# Reading a minibinder's interface with a Desulfatibacillum CBS domain protein

The binder covers a surface of helices and neighboring loops, with hydrophobic patches set among basic side chains. This surface belongs to a CBS domain containing membrane protein from Desulfatibacillum.

Target sequence: MKITAKDVMSKEFETISLDAPVMEAVERILKGKVRESGFRTISLMVTDSMGRLAGVISMLDILYHVRPPFFNYMADNAGMDMDDVSLYIDRFKGLSVKHVMTIQTSGAYPEENILPLIDQMVRKKVRRLPVLEDGILVGVVYITEVYRKICQEWLGAEL

Starting binder: QNFSDDLAEDAEEVQFLLDLAEEAKARGNYPLFRFVLQSAKYWFPGPGDYDELLEEGDQEEEQQQ

Predicted complex (target, then binder):
């Protein structure tokens, strides 16, 4: 029996436009919906106007980009304005999702066999693998669903 | 280019894998139980009681002979 990405993927992913205000992403992540699978959605798939995958945005992406960029260098500079946190927050509020997201434009195909799909997840150490049809996001494979399928085959039972 | 982990979502996924491992153990499949727990430790290496659960499972398997 052939098991493909389409057979194990979830269609319960939430999307946001790469051009949307970052504050829309913040609000949706903070209010995250419980999916039919029982998992709370706390990251959003970022797509362009055609539905092509552009990236993912999460709470960690948001927090990272509130930080001033020069903190990446452990700067100890006279002249840094660390006393004005509101300025950095106001700049953050003015950003679009594309400025904050983690870029992600690759994934599996719907008809891809589960074995190459597992290999891809293991090699890249990714717990979630988007499924793309001509660049269009059509699903997401979660590592938990992969393990559910493995266990079902091993036990010979539906779980 | 990290398909990012999110701590709250990770906790739910960890619990899913723990429940799956317990299902395998409840059916007497200790090799699968260990496989799923070691996999959870690999994918979600944060603070968890994986080693404790593995030790408990080994003791339970030994008692069943």
């Amino acid at each position: 029996m052939k098991i493909t990405a389409k057979d194990v993927m979830s269609k319960e992913f939430e999307t946001i436009s790469l051009d949307a205000p970052v504050m829309e992403a913040v609000e949706r992540i903070l209010k995250g919906k419980v999916r039919e699978s029982g998992f709370r959605t706390i990251s959003l798939m970022v797509t362009d106007s055609m539905g092509r995958l552009a990236g993912v945005i999460s709470m960690l992406d948001i927090l990272y980009h509130v930080r001033p960029p020069f903190f990446n260098y452990m700067a100890d500079n006279a002249g840094m304005d660390m006393d004005d946190v509101s300025l950095y927050i106001d700049r953050f509020k003015g950003l679009s999702v594309k400025h904050v997201m983690t870029i992600q434009t690759s994934g599996a195909y719907p008809e891809e066999n589960i074995l190459p799909l597992i290999d891809q997840m293991v090699r890249k150490k990714v717990r979630r693998l988007p499924v793309l049809e001509d660049g269009i996001l059509v699903g997401v494979v979660y590592i938990t669903e992969v393990y559910r399928k493995i266990c079902q085959e091993w036990l010979g039972a539906e779980l | 280019q990290n398909f990012s982990d999110d701590l709250a979502e990770d906790a739910e996924e960890v619990q899913f894998l723990l429940d799956l491992a317990e299902e395998a153990k409840a059916r007497g499949n200790y090799p699968l139980f260990r496989f799923v727990l070691q996999s959870a430790k690999y994918w979600f290496p944060g603070p968890g009681d994986y080693d404790e659960l593995l030790e408990e499972g080994d003791q339970e398997e030994e008692q069943q002979q």

All structures and binding effects here are computed, and none has been tested experimentally. Each mutant is built on and compared with the reference, the best design so far. Substituted residues are always the binder's, and the partners they touch are the target's.

## Gln1Ala + Asp6Asn + Asp10Ala

Gln1 grazes Thr102, Ile103 and Gln104, Asp6 rests on Ile42, and Asp10 forms a salt bridge with Arg127. What happens to binding in this mutant?

It likely drops sharply, and no reliable pose emerges. Removing two negative charges near a basic surface may be responsible.

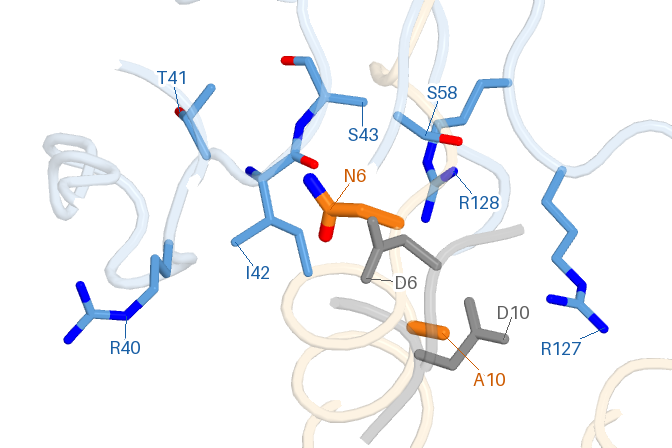
Asp6Asn + Asp10Ala overlaid on the reference pose near target Ile42, Arg127 and Arg128, with old side chains gray, new ones orange and target residues blue. These views use one predicted model apiece and draw its polar contacts as dashes; some don't hold up in repeat predictions, and the text doesn't count them.

## Glu13Leu + Trp43Met

Glu13 pairs with Arg128 and touches Phe39 and Thr144. Trp43 nestles among Met121, Val122, Lys125, Arg127, Ile143 and Tyr147, hydrogen bonding to Tyr147 and, through backbone, to Arg127. If we replace both, do we lose affinity?

Yes, predicted affinity falls steeply, leaving no trustworthy complex. Leucine cannot form a salt bridge and methionine lacks the broad indole ring, so either could explain it.

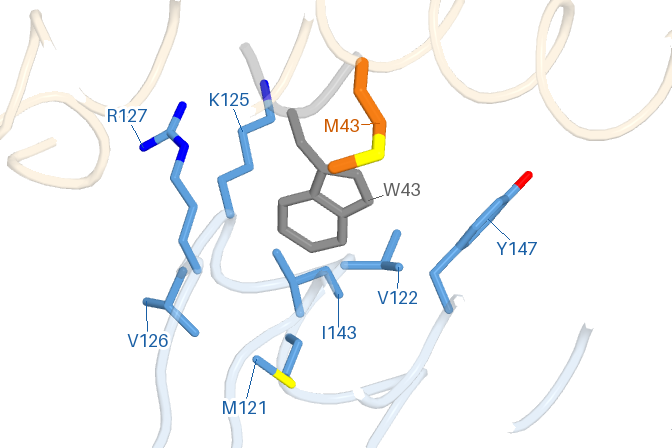
Trp43Met among target Met121, Val122, Ile143 and Tyr147.

## Asn29Ile + Leu32Asp + Phe35Leu

Asn29 touches Leu155, Leu32 sits against Cys151, Trp154 and Leu155, and Phe35 meets Tyr147 and Trp154. Any binding penalty?

Yes, a large predicted one, with no convincing placement. Burying aspartate in this hydrophobic patch is a plausible cause.

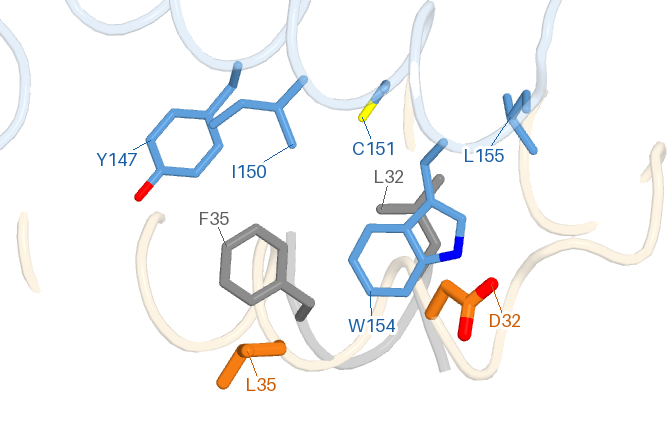
Leu32Asp + Phe35Leu overlaid on the reference pose beside target Tyr147, Trp154 and Leu155.

## Asp6Ser + Asp10Ala

Asp6 lies against Ile42, while Asp10 pairs with Arg127. What happens to binding here?

It likely goes down. Ser6 only brushes Ile42, and Ala10 has no lasting partner. Binder Glu13 picks up Arg127, but binder Trp43 loses its backbone hydrogen bond there and binder Glu9 and Glu12 lose packing, suggesting a wider loosening.

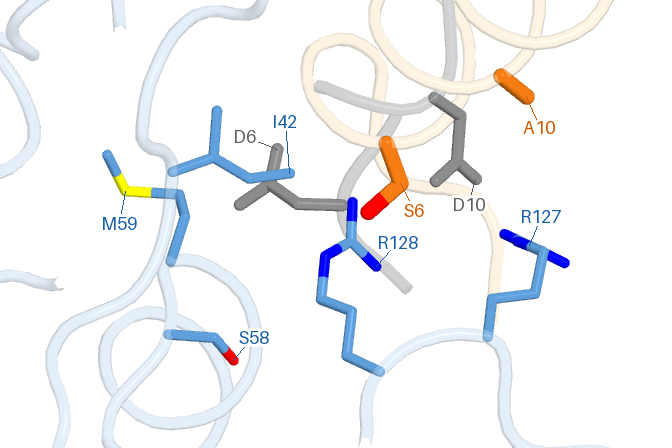
Asp6Ser + Asp10Ala near target Ile42 and Arg127.

## Phe3Asp + Glu12Ala

Phe3 contacts Met45, Val56, Gln104, Arg128 and Pro130. Glu12 leans on Arg40 and hydrogen bonds to its backbone. If we make both substitutions, do we lose affinity?

No, we are predicted to gain it, and this mutant becomes the reference. Asp3 forms a salt bridge with Arg128, and Ala12 settles against Phe39. Together these apparently outweigh the lost contacts.

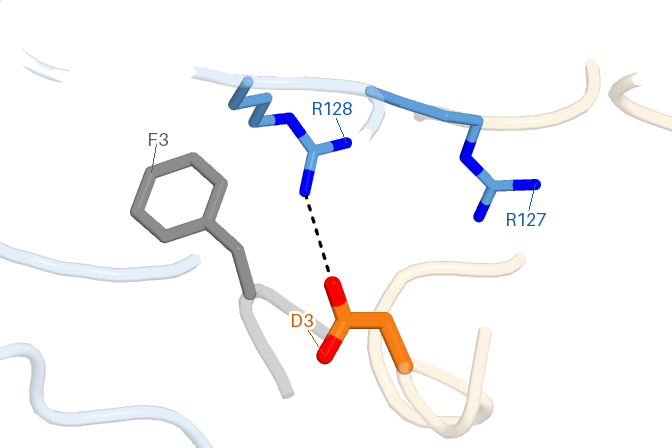
Phe3Asp beside target Arg127 and Arg128, with the old binder overlaid on the new pose.

## Glu13Met + Phe16His + Glu23Gln + Phe35Gln

Glu13 pairs with Arg128, Phe16 touches Phe39, Thr144 and Arg148, Glu23 meets Leu159, and Phe35 lies against Tyr147 and Trp154. Any penalty from these substitutions?

Yes, a severe one in the model, which finds no dependable pose. Losing a salt bridge while making two hydrophobic contacts polar may be too much.

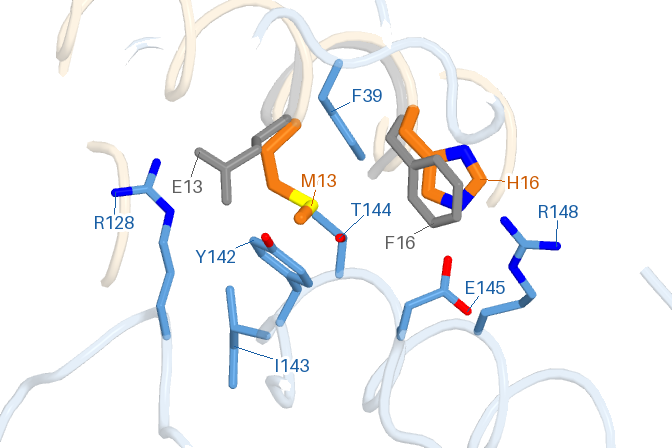
Glu13Met + Phe16His overlaid on the reference pose near target Phe39, Arg128 and Thr144.

## Gln1Asn + Asp10Asn + Ala12Arg + Glu23Arg

Gln1 has no steady partner, Asp10 pairs with Arg127, Ala12 touches Phe39, and Glu23 touches Leu159. What happens to binding?

It likely falls a long way. Arg12 keeps Phe39 and hydrogen bonds to the Gly38 backbone, and Arg23 keeps Leu159, but the salt bridges from binder positions 3 and 10 vanish. A more positive binder probably suits this arginine-rich surface poorly.

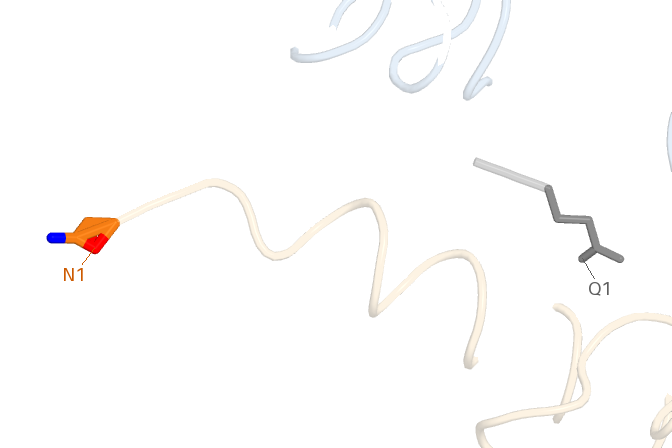
Gln1Asn, with the old binder overlaid on the new pose and no target residue close enough to draw.

## Glu9Tyr + Glu13Asp + Arg27Ala + Tyr42Leu

Glu9 pairs with Arg35 and Arg128 and touches Ile42, and Glu13 also pairs with Arg128. Arg27 rests on Leu155, while Tyr42 skims Val122 and Lys125. If we change all four, do we lose affinity?

Yes, predicted affinity collapses, and the binder's position becomes uncertain. Removing one acid and shortening another may leave the target's Arg128 poorly matched.

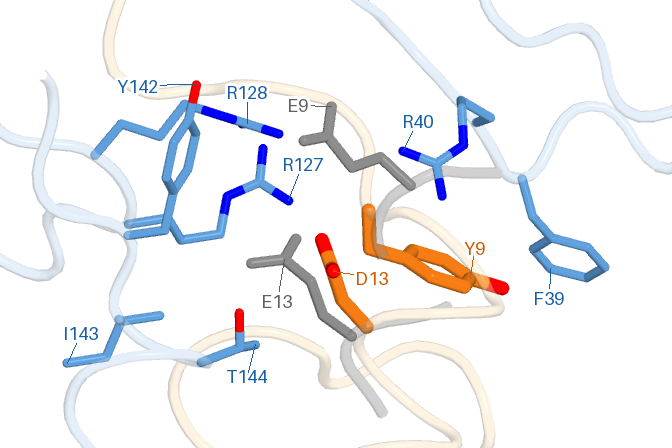
Glu13Asp + Glu9Tyr near target Phe39, Arg128 and Thr144.

## Asp10Trp + Ser39Phe + Phe44Glu

Asp10 and Phe44 both engage Arg127, and Ser39 hydrogen bonds to Tyr147. Any binding penalty?

Yes, a heavy one is expected, with no credible pose. Phenylalanine cannot keep serine's hydrogen bond and may crowd the target's Tyr147, though the other substitutions could matter as much.

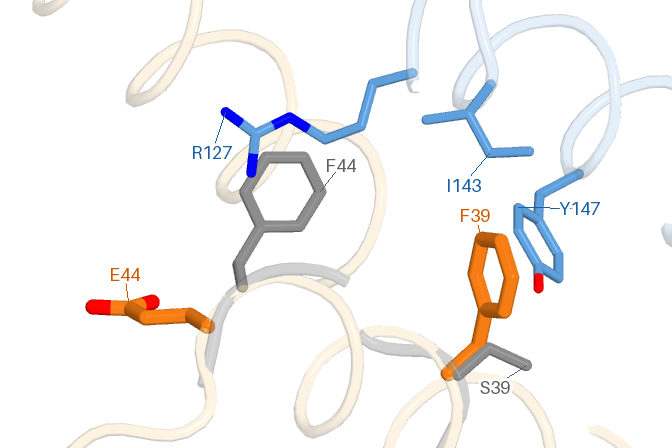
Ser39Phe + Phe44Glu overlaid on the reference pose beside target Arg127, Ile143 and Tyr147.

## Gln1His + Leu17Phe + Tyr42Trp

Gln1 lacks a steady contact, Leu17 sits against Thr144 and Tyr147, and Tyr42 skims Val122 and Lys125. What happens to binding in this mutant?

It likely goes up, giving a new reference. His1 grazes Thr102, Phe17 keeps leucine's partners, and Trp42 packs properly against Val122 and Lys125. Binder Glu13 adds a salt bridge with Arg127. The larger rings may fill the interface better, although no substitution is tested alone.

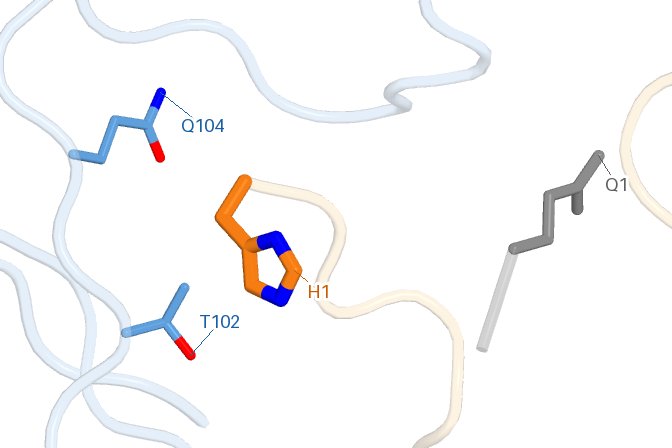
Gln1His near target Thr102 and Gln104, with the old binder overlaid on the new pose.

## Phe17Leu + Phe44Leu

Phe17 contacts Thr144 and Tyr147, and Phe44 lies against Arg127. If we make both leucine, do we lose affinity?

Yes, modeled affinity plunges, and no reliable pose remains. Earlier references dock with Leu17, so suspicion falls on Phe44Leu, perhaps because a flat ring suits arginine better.

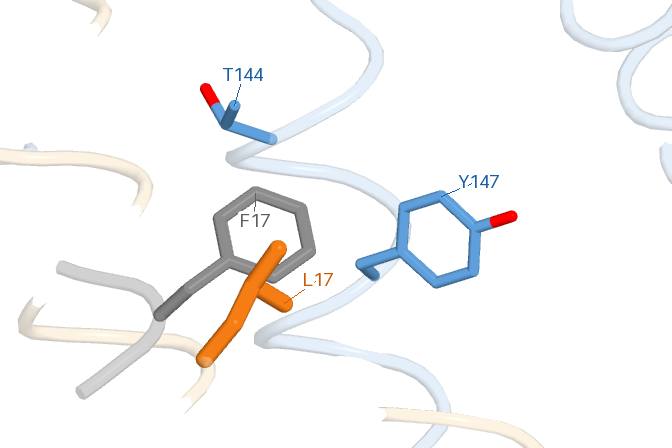
Phe17Leu beside target Thr144 and Tyr147.

## Asp10Ala + Gly48Ala

Asp10 forms its salt bridge with Arg127, while Gly48 has no regular partner. Any penalty here?

None is predicted, and no bonus either, so the reference stays. Ala10 only brushes Arg127, and Ala48 remains unengaged. The bridge seems dispensable in this background, which cautions against blaming Asp10Ala alone for earlier losses.

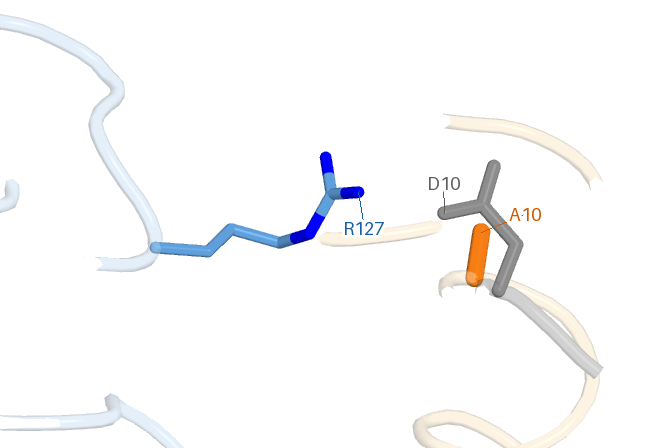
Asp10Ala beside target Arg127.

## Ser4Asp + Gln38Asn

Ser4 lightly touches Arg127, and Gln38 makes no lasting contact. What happens to binding?

It likely stays put, and the reference is unchanged. Neither new residue holds on to the target, and binder Glu13 slips off Phe39. Both positions appear peripheral.

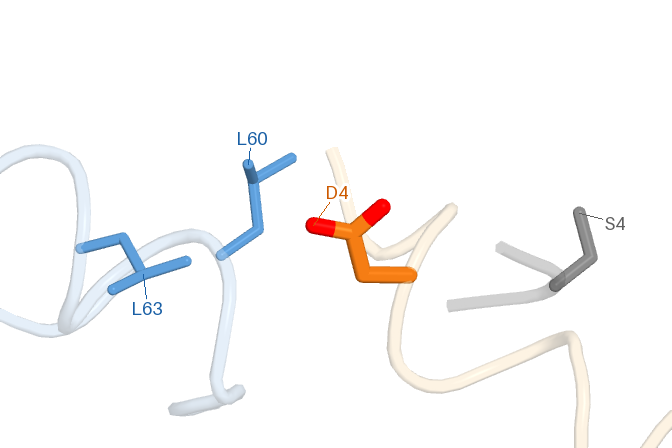
Ser4Asp near target Leu60 and Leu63, with the old binder overlaid on the new pose.

## Ser4Asp + Asp5Gly + Ala8Pro + Phe16Val

Ser4 grazes Arg127, Asp5 touches Leu60, Ala8 has no steady partner, and Phe16 spans Phe39, Thr144 and Arg148. If we make these substitutions, do we lose affinity?

No, the prediction is a gain, and all four enter the reference. Asp4 is unengaged, Gly5 and Pro8 brush Arg127, and Val16 keeps only Thr144. Elsewhere on the binder, Leu7 reaches Ile42, Phe17 reaches Ile143, and Asp10 pairs with Arg128, while Glu13 releases Arg127. Glycine and proline may reshape the loop to allow this fit.

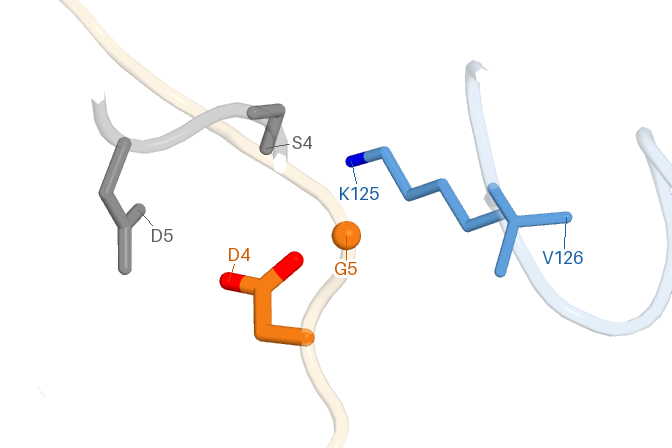
Ser4Asp + Asp5Gly near target Lys125 and Val126, with the old binder overlaid on the new pose.

## Leu7His + Glu13Gln + Phe44Trp

Leu7 rests on Ile42, Glu13 pairs with Arg128 and touches Thr144, and Phe44 meets Arg127. Any binding penalty?

Yes, a penalty is predicted, and the pose shifts. Trp44 adds Ile143 and Gln13 adds Phe39, but His7 leaves Ile42 and binder Phe17 leaves Ile143. Neither binder position 10 nor 13 now forms a salt bridge with Arg128, which probably contributes.

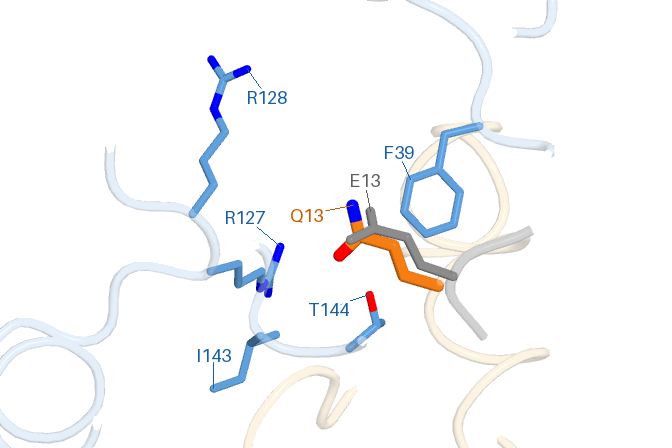
Glu13Gln near target Phe39, Arg128 and Thr144.

## Leu7Pro + Asp10Asn + Leu32Gln + Phe44His

Leu7 touches Ile42, Asp10 pairs with Arg128, Leu32 contacts Cys151, Trp154 and Leu155, and Phe44 lies on Arg127. What happens to binding?

It likely declines drastically, with no dependable complex. Polar replacements at hydrophobic contacts, along with a lost charge, could explain it.

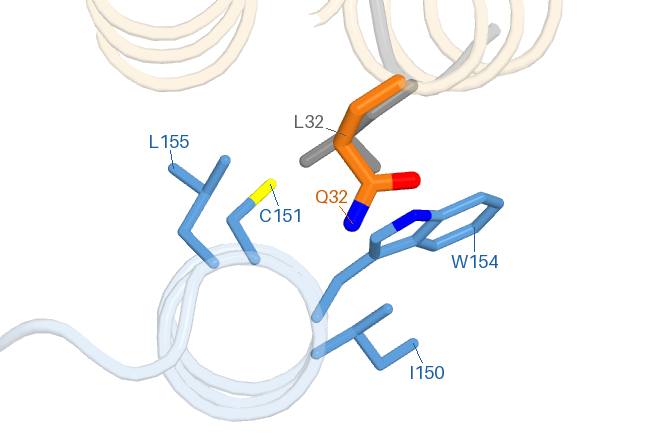
Leu32Gln overlaid on the reference pose beside target Cys151, Trp154 and Leu155.

## What this target wants

The best design carries Gln1His + Phe3Asp + Ser4Asp + Asp5Gly + Ala8Pro + Glu12Ala + Phe16Val + Leu17Phe + Tyr42Trp. It is predicted to bind far better than the starting binder, with a confidently modeled interface.

Final binder: HNDDGDLPEDAAEVQVFLDLAEEAKARGNYPLFRFVLQSAKWWFPGPGDYDELLEEGDQEEEQQQ

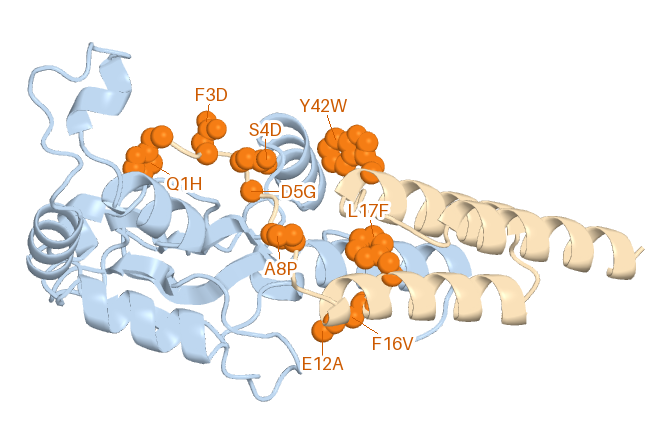
The final complex, with the target pale blue, the binder pale orange and side chains that differ from the start as orange spheres.

The predictions favor a hydrophobic face along the target's helix from Ile143 to Leu155, supplied by binder Phe17, Leu20, Leu32 and Phe35, with a small hydrogen-bonding Ser39 against target Tyr147. They also favor aromatic rings at binder positions 42 to 44, covering target Val122, Lys125 and Arg127, with Trp43 the most extensively engaged.

Near the target's Arg127 and Arg128, they favor acids, especially binder Glu13, whose every replacement appears in a mutant with weaker predicted binding. Binder Asp10 is more negotiable, and small side chains suffice at binder positions 12 and 16.

The models argue against adding positive charge, putting polar groups at binder positions 32 and 35, adding bulk at 39, or shrinking the rings at 43 and 44. Because the substitutions come in groups, each single-position preference remains an inference.